Mutating a nanobody against ribosomal protein eS24

The target was small ribosomal subunit protein eS24 from the TACK group, or possibly one domain of it.

Target sequence: MELELVSRRENSLLKRDELVFRVRFRGGTPSRRELREMIARHLGKSPANIFIRRISTEYGKEEALVFVMAYHSRAMALMMEPKHIIRKNEGAEGVAS

Starting nanobody, numbered sequentially along the chain: QVQLVESGGGLAQAGGSLRLSCAASGRTSNIFNMAWFRQPPGKEREFVAAGYWLSGRTYYADSVKGRFTISRDNAKNTVYLQMNSLKPEDTAVYYCAATSLVGSFRPEKYSYWGQGTQVTVSS

Here is the predicted structure of the unmutated complex.
Amino acid sequence: MELELVSRRENSLLKRDELVFRVRFRGGTPSRRELREMIARHLGKSPANIFIRRISTEYGKEEALVFVMAYHSRAMALMMEPKHIIRKNEGAEGVAS
Amino acid sequence: QVQLVESGGGLAQAGGSLRLSCAASGRTSNIFNMAWFRQPPGKEREFVAAGYWLSGRTYYADSVKGRFTISRDNAKNTVYLQMNSLKPEDTAVYYCAATSLVGSFRPEKYSYWGQGTQVTVSS
């Protein structure tokens, strides 16, 4: 599995980085949990501050775009991130998006 | 559209120190890590050290661990390599490189390269 940073935008108002990664994989699409943990490790942040908004795949390709909000603090994330996104990232462990 | 410019190379005696700098300019928003590679005379280019742009994590080749320190100034888009306890075996052209790829330190995965700076260590 190979991960590439495609774009980064700092949102100082919401105290977050808005990131797009490209992931290339063999076999099935990586899970939201796997991606969240891997991205957090490489950003040097807690997974609790990382929220995957969307995993966009193209049929027939072994790659996806991963849209990520990386918050400065957990408190800001809980205040600003939509509740349904929080549930997708932290609700039932292992739930596919 | 990223330019890398190295500086700080030169001649040192064994046991001495040098500090290399690498300034990045242009479209740097998608750089994930910056690294130093070196090419000793008659040998292939080899990894020296890398720093992840966003996390600050650092990685070192075993041959330089404990002697070399990579650091950076994100405000200046600049990466430094402090080289202490230099040995004649450290003689090489040192290259700064940058990539958007995560977790790879192989030279073919780096998209941007500097011109290189010569480091020569005499006994």

Nothing was measured at the bench, and all structures and outcomes here came from computational prediction.

Trial 1 made S29D in CDR1 of the binder, where the serine only grazed target L5 and R8. Given this mutation, the model expected improved binding. D29 lay against target S7 and formed a backbone-to-backbone hydrogen bond with R8. The loop had apparently settled onto this target strand, perhaps helped by a negative charge near the arginine, although no salt bridge was seen. S29D was carried forward.

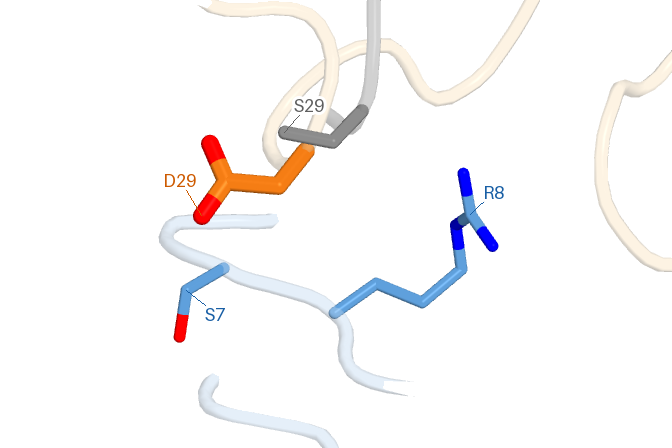
S29D beside target S7 and R8, with the old side chain in gray, the new one in orange and target residues in blue. The close-ups each come from a single predicted structure, whose polar contacts are dashed; the text follows the consensus of the predictions, so the two can differ.

Trial 2 made F32W, also in CDR1. The phenylalanine had rested on target L5 and H42. Introduced into this binder, F32W was a predicted improvement for binding. The tryptophan kept those contacts and reached target F21 and L43 as well. These residues form a largely nonpolar patch where the strands meet a helix, and the larger ring probably covered it more completely. W32 joined D29 in the best design so far.

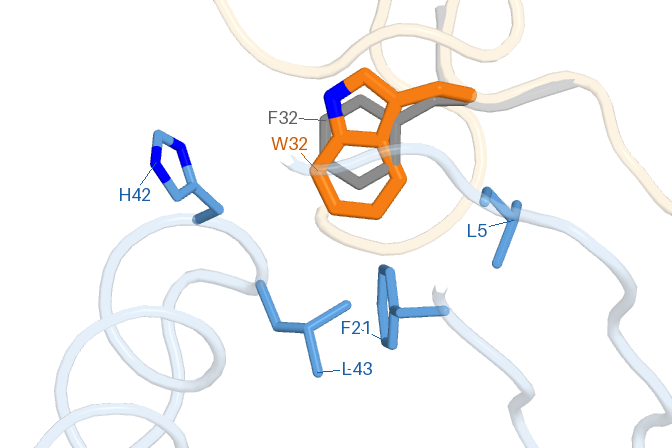
F32W with target L5, F21, H42 and L43.

Trial 3 made I31T at the neighboring CDR1 position, where the isoleucine had only brushed target L5. The model suggested that I31T left affinity far lower than before. It could no longer place the binder on the target with confidence. So light a contact did not explain so large a loss. One possibility was that the nonpolar isoleucine supported the shape of CDR1 in a way that the smaller, more polar threonine could not. I31 was retained.

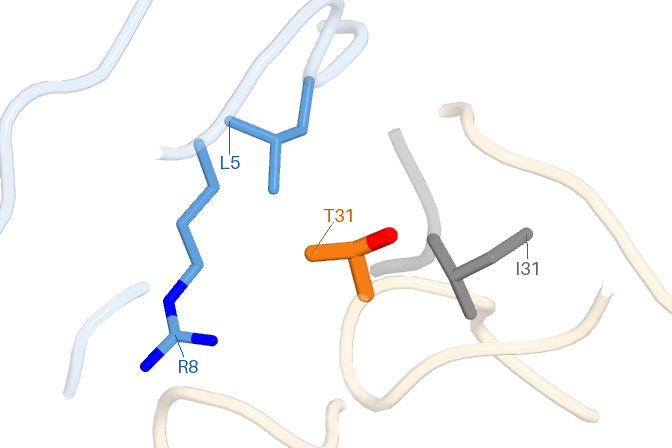
I31T with target L5 and R8.

Trial 4 made D29T, replacing the aspartate that lay against target S7 and shared a backbone hydrogen bond with R8. With threonine there, binding was expected to be diminished. The backbone bond survived, but the contact with S7 did not. This suggested that the side chain mattered too, through its fit against S7, its charge, or both. The binder kept D29.

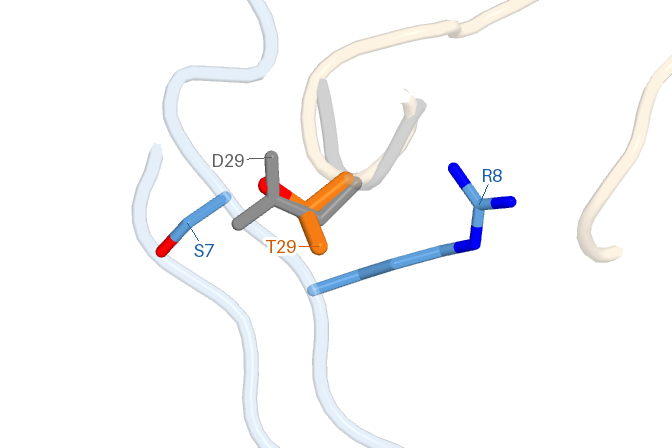
D29T with target S7 and R8.

Trial 5 combined L54I in CDR2 with L101I in CDR3. In the best design so far, L54 touched target R8, L19 and L43, while L101 lay against target E2 and E4. Together the mutations were an improvement for predicted binding. I54 stayed on R8 and L43 but left L19, I101 kept the same partners as the leucine, and binder S100 lost its hydrogen bond to target E4. The contacts offered no explanation for the gain. Isoleucine branches closer to the backbone and may have steadied either loop, but neither mutation could be credited separately. Both were carried forward.

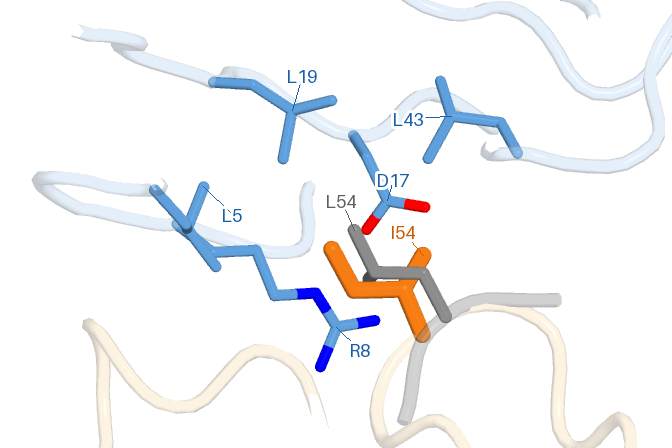
L54I with target L5, R8, D17, L19 and L43.

Trial 6 made Y110F in CDR3, at a tyrosine with no lasting contact with the target. The model suggested that this left affinity about where it was. The phenylalanine made no lasting contact either, so the hydroxyl that was removed probably had little part in the interface. The mutation was not kept.

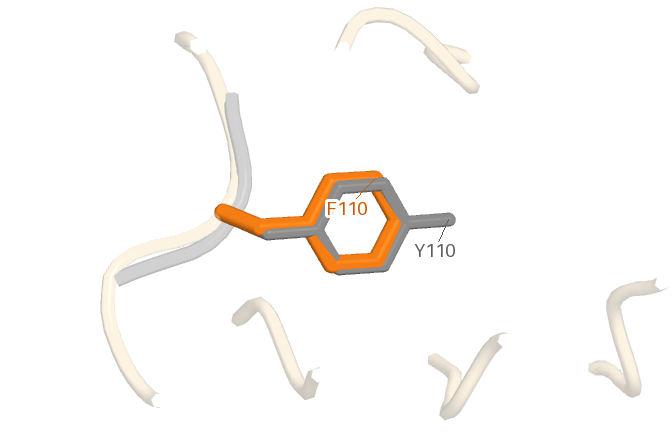
Y110F, with no target residue near enough to be drawn.

Trial 7 made R27H in CDR1. The arginine had formed a hydrogen bond to the backbone of target V6. Given R27H, the model expected weaker binding. The histidine had no persistent contact with the target, and although binder S100 regained its hydrogen bond to target E4, that did not make up the difference. Histidine is shorter and less flexible than arginine and probably could not reach the V6 backbone. R27 stayed.

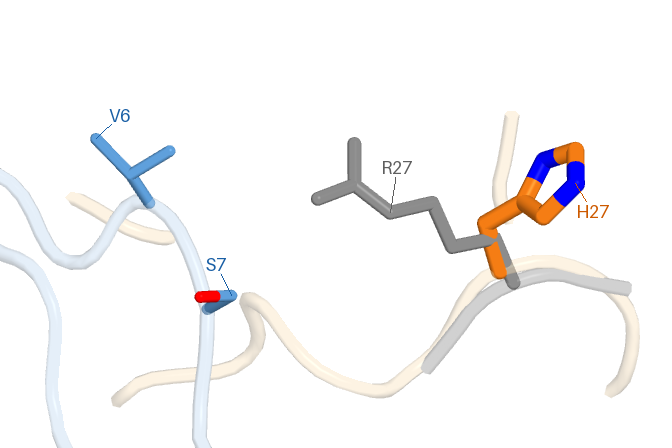
R27H with target V6 and S7.

Trial 8 paired D29T with S100L. Binder D29 had contacted target S7 and the R8 backbone, while S100, in CDR3, rested on target E4 and shared a backbone hydrogen bond with L5. In the prediction, the pair was a large setback for binding. No reliable arrangement of the complex emerged. D29T had been unfavorable by itself in an earlier design, and a bulky leucine may have added to the damage by crowding the place where CDR3 met the target strand. S100L was not tested alone, so its share was uncertain. Neither mutation was kept.

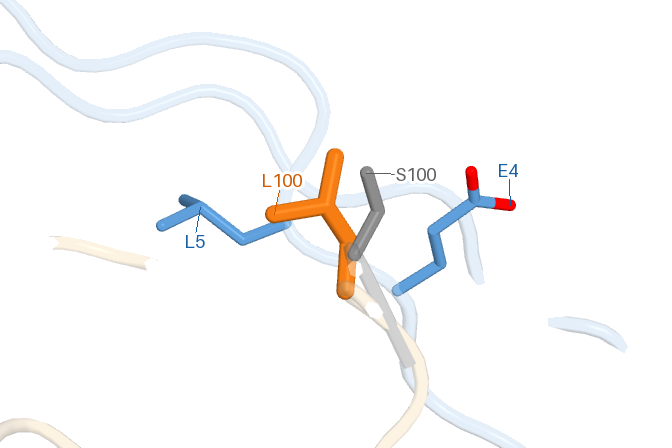
S100L with target E4 and L5.

Trial 9 made S55E in CDR2, where the serine had only a glancing contact with target L43. Modelled affinity remained about the same. The glutamate lightly brushed target H42 and L43 and formed no salt bridge. The position seemed to lie at the rim of the interface, with room for a longer, charged side chain but little for it to engage. S55 was retained.

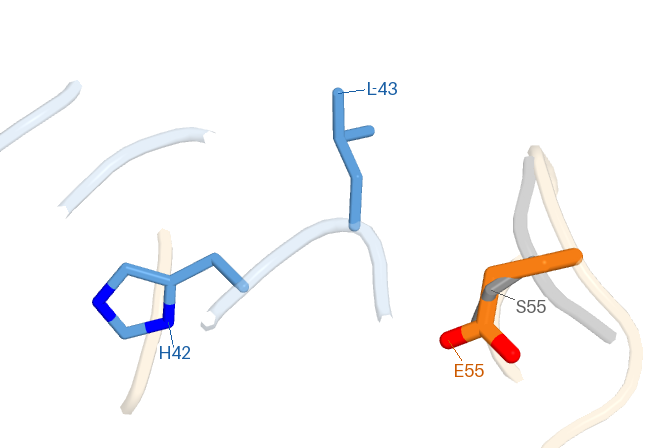
S55E with target H42 and L43.

Trial 10 combined N33S in CDR1 with Y52E in CDR2. N33 had no stable contact with the target, and Y52 just grazed target H42. Given both mutations, the model expected better binding. S33 still made no stable contact and E52 still only grazed H42, but binder R57 gained a hydrogen bond to the backbone of target R41. The effect may have been indirect, with a small adjustment of the loops seating CDR2 better against the target helix. The trial could not show which mutation was responsible, and both entered the best design so far.

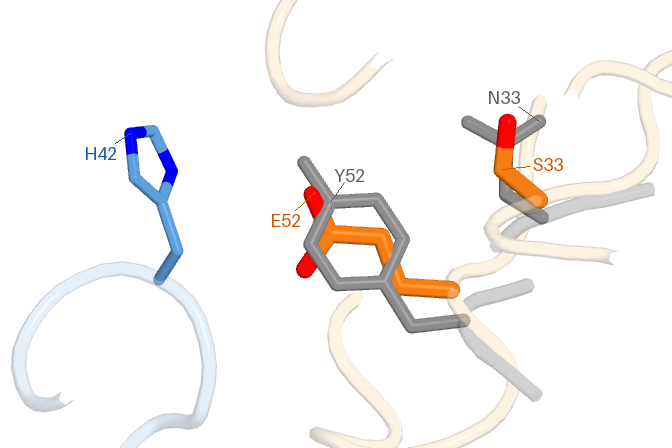
Y52E and N33S with target H42.

Trial 11 made S100G and G103K, both in CDR3. S100 had lain against target E4 and bonded to the L5 backbone, and G103 had been in faint contact with target H42. Introduced together, they were a large predicted setback. The binder shifted on the target, neither new residue held a steady contact, and binder R27 lost its hydrogen bond to the target V6 backbone. A long, positive lysine may not have fitted beside H42, or the loop may have needed a backbone shape that favors glycine at 103. Added flexibility at 100 could also have contributed. The pair was discarded.

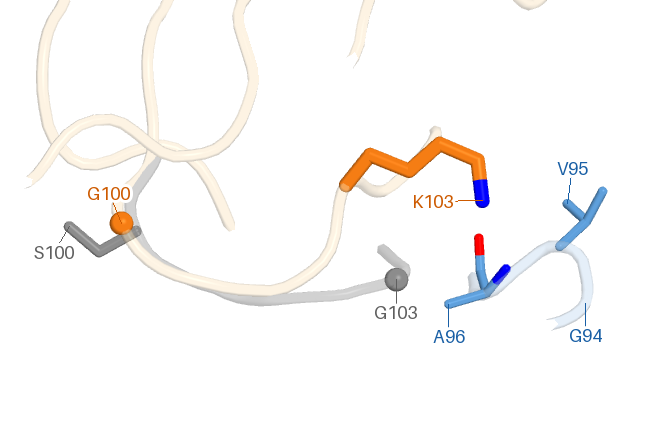
S100G and G103K with target G94, V95 and A96, the old binder laid onto the new pose.

Trial 12 paired D29W with I101P. Binder D29 had engaged target S7 and R8, and I101 had rested on target E2 and E4. The model suggested that these mutations left affinity much lower than before. It found no convincing way to dock the variant. Tryptophan removed the charge at 29 and added considerable bulk. Proline restricts the backbone and could have distorted CDR3 between S100 and V102, which bonded to the backbone of target L5 and L3. Either change might have been enough, and neither was kept.

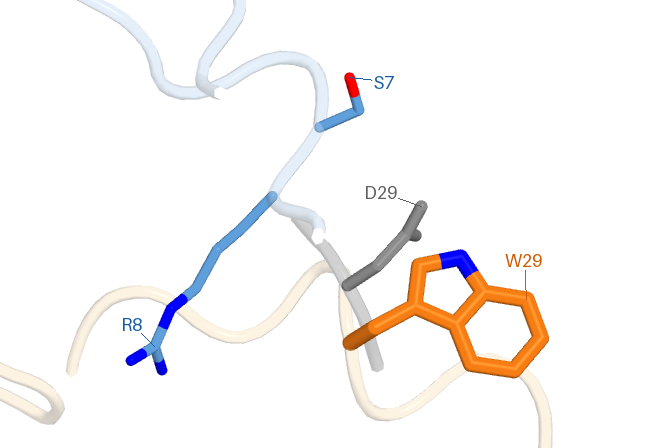
D29W with target S7 and R8, the variant laid onto the earlier design's pose.

Trial 13 made D29L, again replacing the aspartate that contacted target S7 and the R8 backbone. Given this mutation, the model expected diminished binding. Like threonine, leucine preserved the backbone bond to R8 but lost the contact with S7. Binder R27 also lost its bond to target V6, while S100 regained its bond to target E4. Since leucine is fairly close to aspartate in shape, the result pointed to the carboxylate as the useful feature, in keeping with the poorer predictions for serine and threonine. D29 stayed.

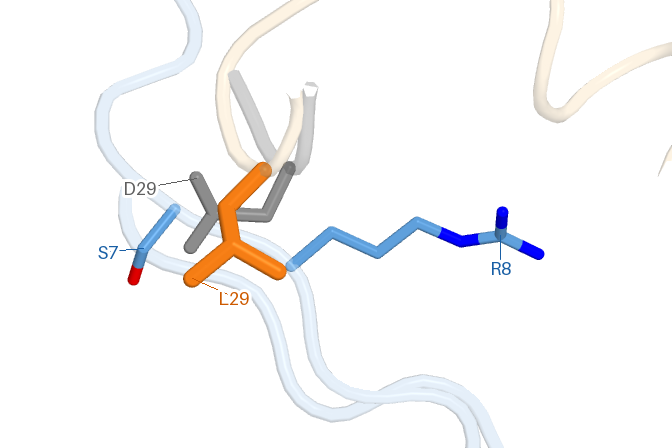
D29L with target S7 and R8.

Trial 14 made I101F in CDR3, where the isoleucine lay against target E2 and E4. For predicted binding, this was a roughly neutral change. The phenylalanine lay against the same glutamates, and the hydrogen bond from binder S100 to target E4 reappeared. This polar stretch of strand apparently had room for a ring but offered no nonpolar pocket to reward it. I101 was retained.

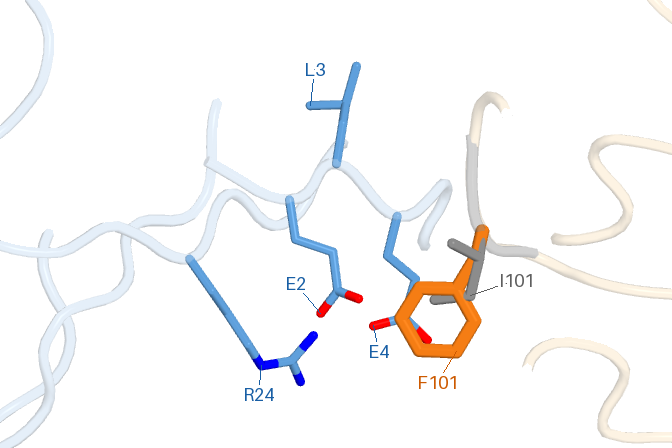
I101F with target E2, L3, E4 and R24.

Trial 15 made S100G by itself, removing the side chain that rested on target E4 from a residue whose backbone bonded to target L5. The model suggested that affinity stayed about where it was. Glycine kept the backbone bond and gave up the E4 contact, and binder R57 lost its bond to the target R41 backbone. Position 100 therefore seemed to act mainly through its backbone, and the R57 bond looked dispensable. The result also implicated G103K in the loss in trial 11, either alone or in combination with S100G. The best design so far kept S100.

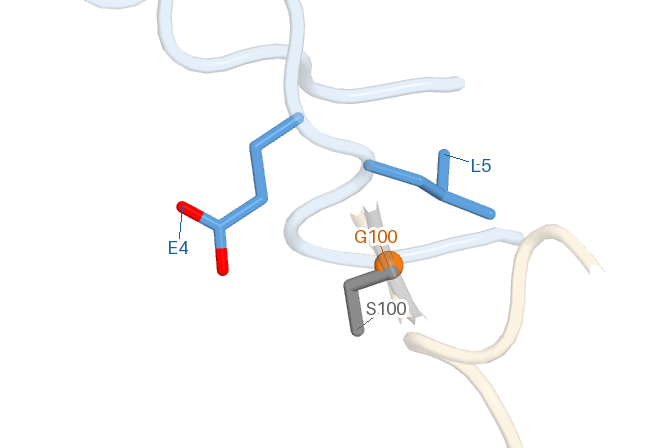
S100G with target E4 and L5.

Trial 16 made N30F in CDR1, where the asparagine sat against target V6. With this mutation, expected binding was essentially unaltered. The phenylalanine only skimmed target L5 and V6, and binder S100 again formed its hydrogen bond to target E4. The ring seemed to find no place to bury itself, so its greater nonpolar surface brought no advantage. N30 was retained.

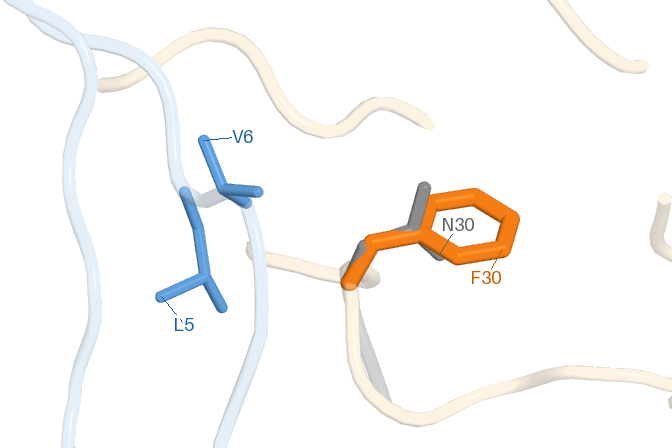
N30F with target L5 and V6.

The best design overall was the one from trial 10, carrying S29D, F32W, N33S, Y52E, L54I and L101I. It was predicted to bind far better than the starting nanobody, and its interface was modelled with confidence.

Final sequence: QVQLVESGGGLAQAGGSLRLSCAASGRTDNIWSMAWFRQPPGKEREFVAAGEWISGRTYYADSVKGRFTISRDNAKNTVYLQMNSLKPEDTAVYYCAATSIVGSFRPEKYSYWGQGTQVTVSS

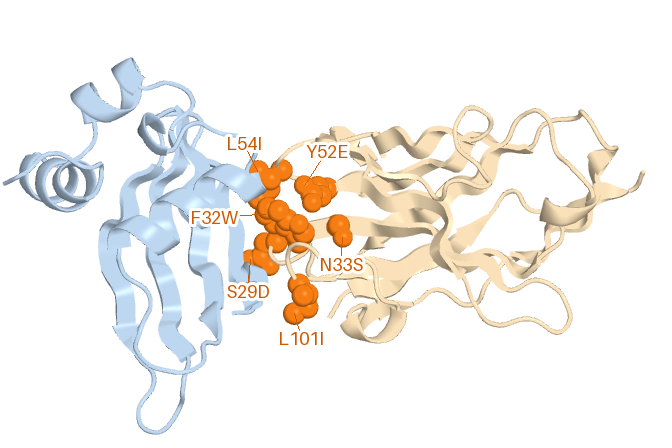
The whole final complex, with the target in pale blue, the binder in pale orange and side chains that differ from the start as orange spheres.

Against this target, the predictions favored a binder that followed the strand from E2 to R8 with backbone hydrogen bonds, made by binder V102 to L3, S100 to L5 and D29 to R8. Binder R27 added a bond to the V6 backbone, N30 rested on V6, and K109 formed a salt bridge with E2. Position 27 did better with the reach of arginine than with histidine, and position 29 did best with a short, acidic side chain. Binder R72, in the framework, sat close to the like-charged target R8, a possible repulsion that went untested.

The predictions also favored a large aromatic residue at binder position 32, with tryptophan covering target L5, F21, H42 and L43. Around it, the binder's branched nonpolar side chains filled out the interface: I54 on target R8 and L43, V102 on L3 and H42, and I101 on E2 and E4. Binder R57 bonded to the backbone of target R41 and H42, and S33 and E52 were favored as a pair despite little direct contact.

The changes to avoid, by these predictions, were an uncharged residue at binder position 29, histidine at 27 and threonine at 31. Lysine at 103 was a likely liability, and leucine at 100 and proline at 101 were suspect, though each was seen only alongside another mutation. Phenylalanine at 30, 101 or 110, glutamate at 55 and glycine at 100 brought no clear predicted benefit. The hydrogen bond from binder S100 to target E4 came and went without tracking the outcome, so the predictions gave little reason to design around it.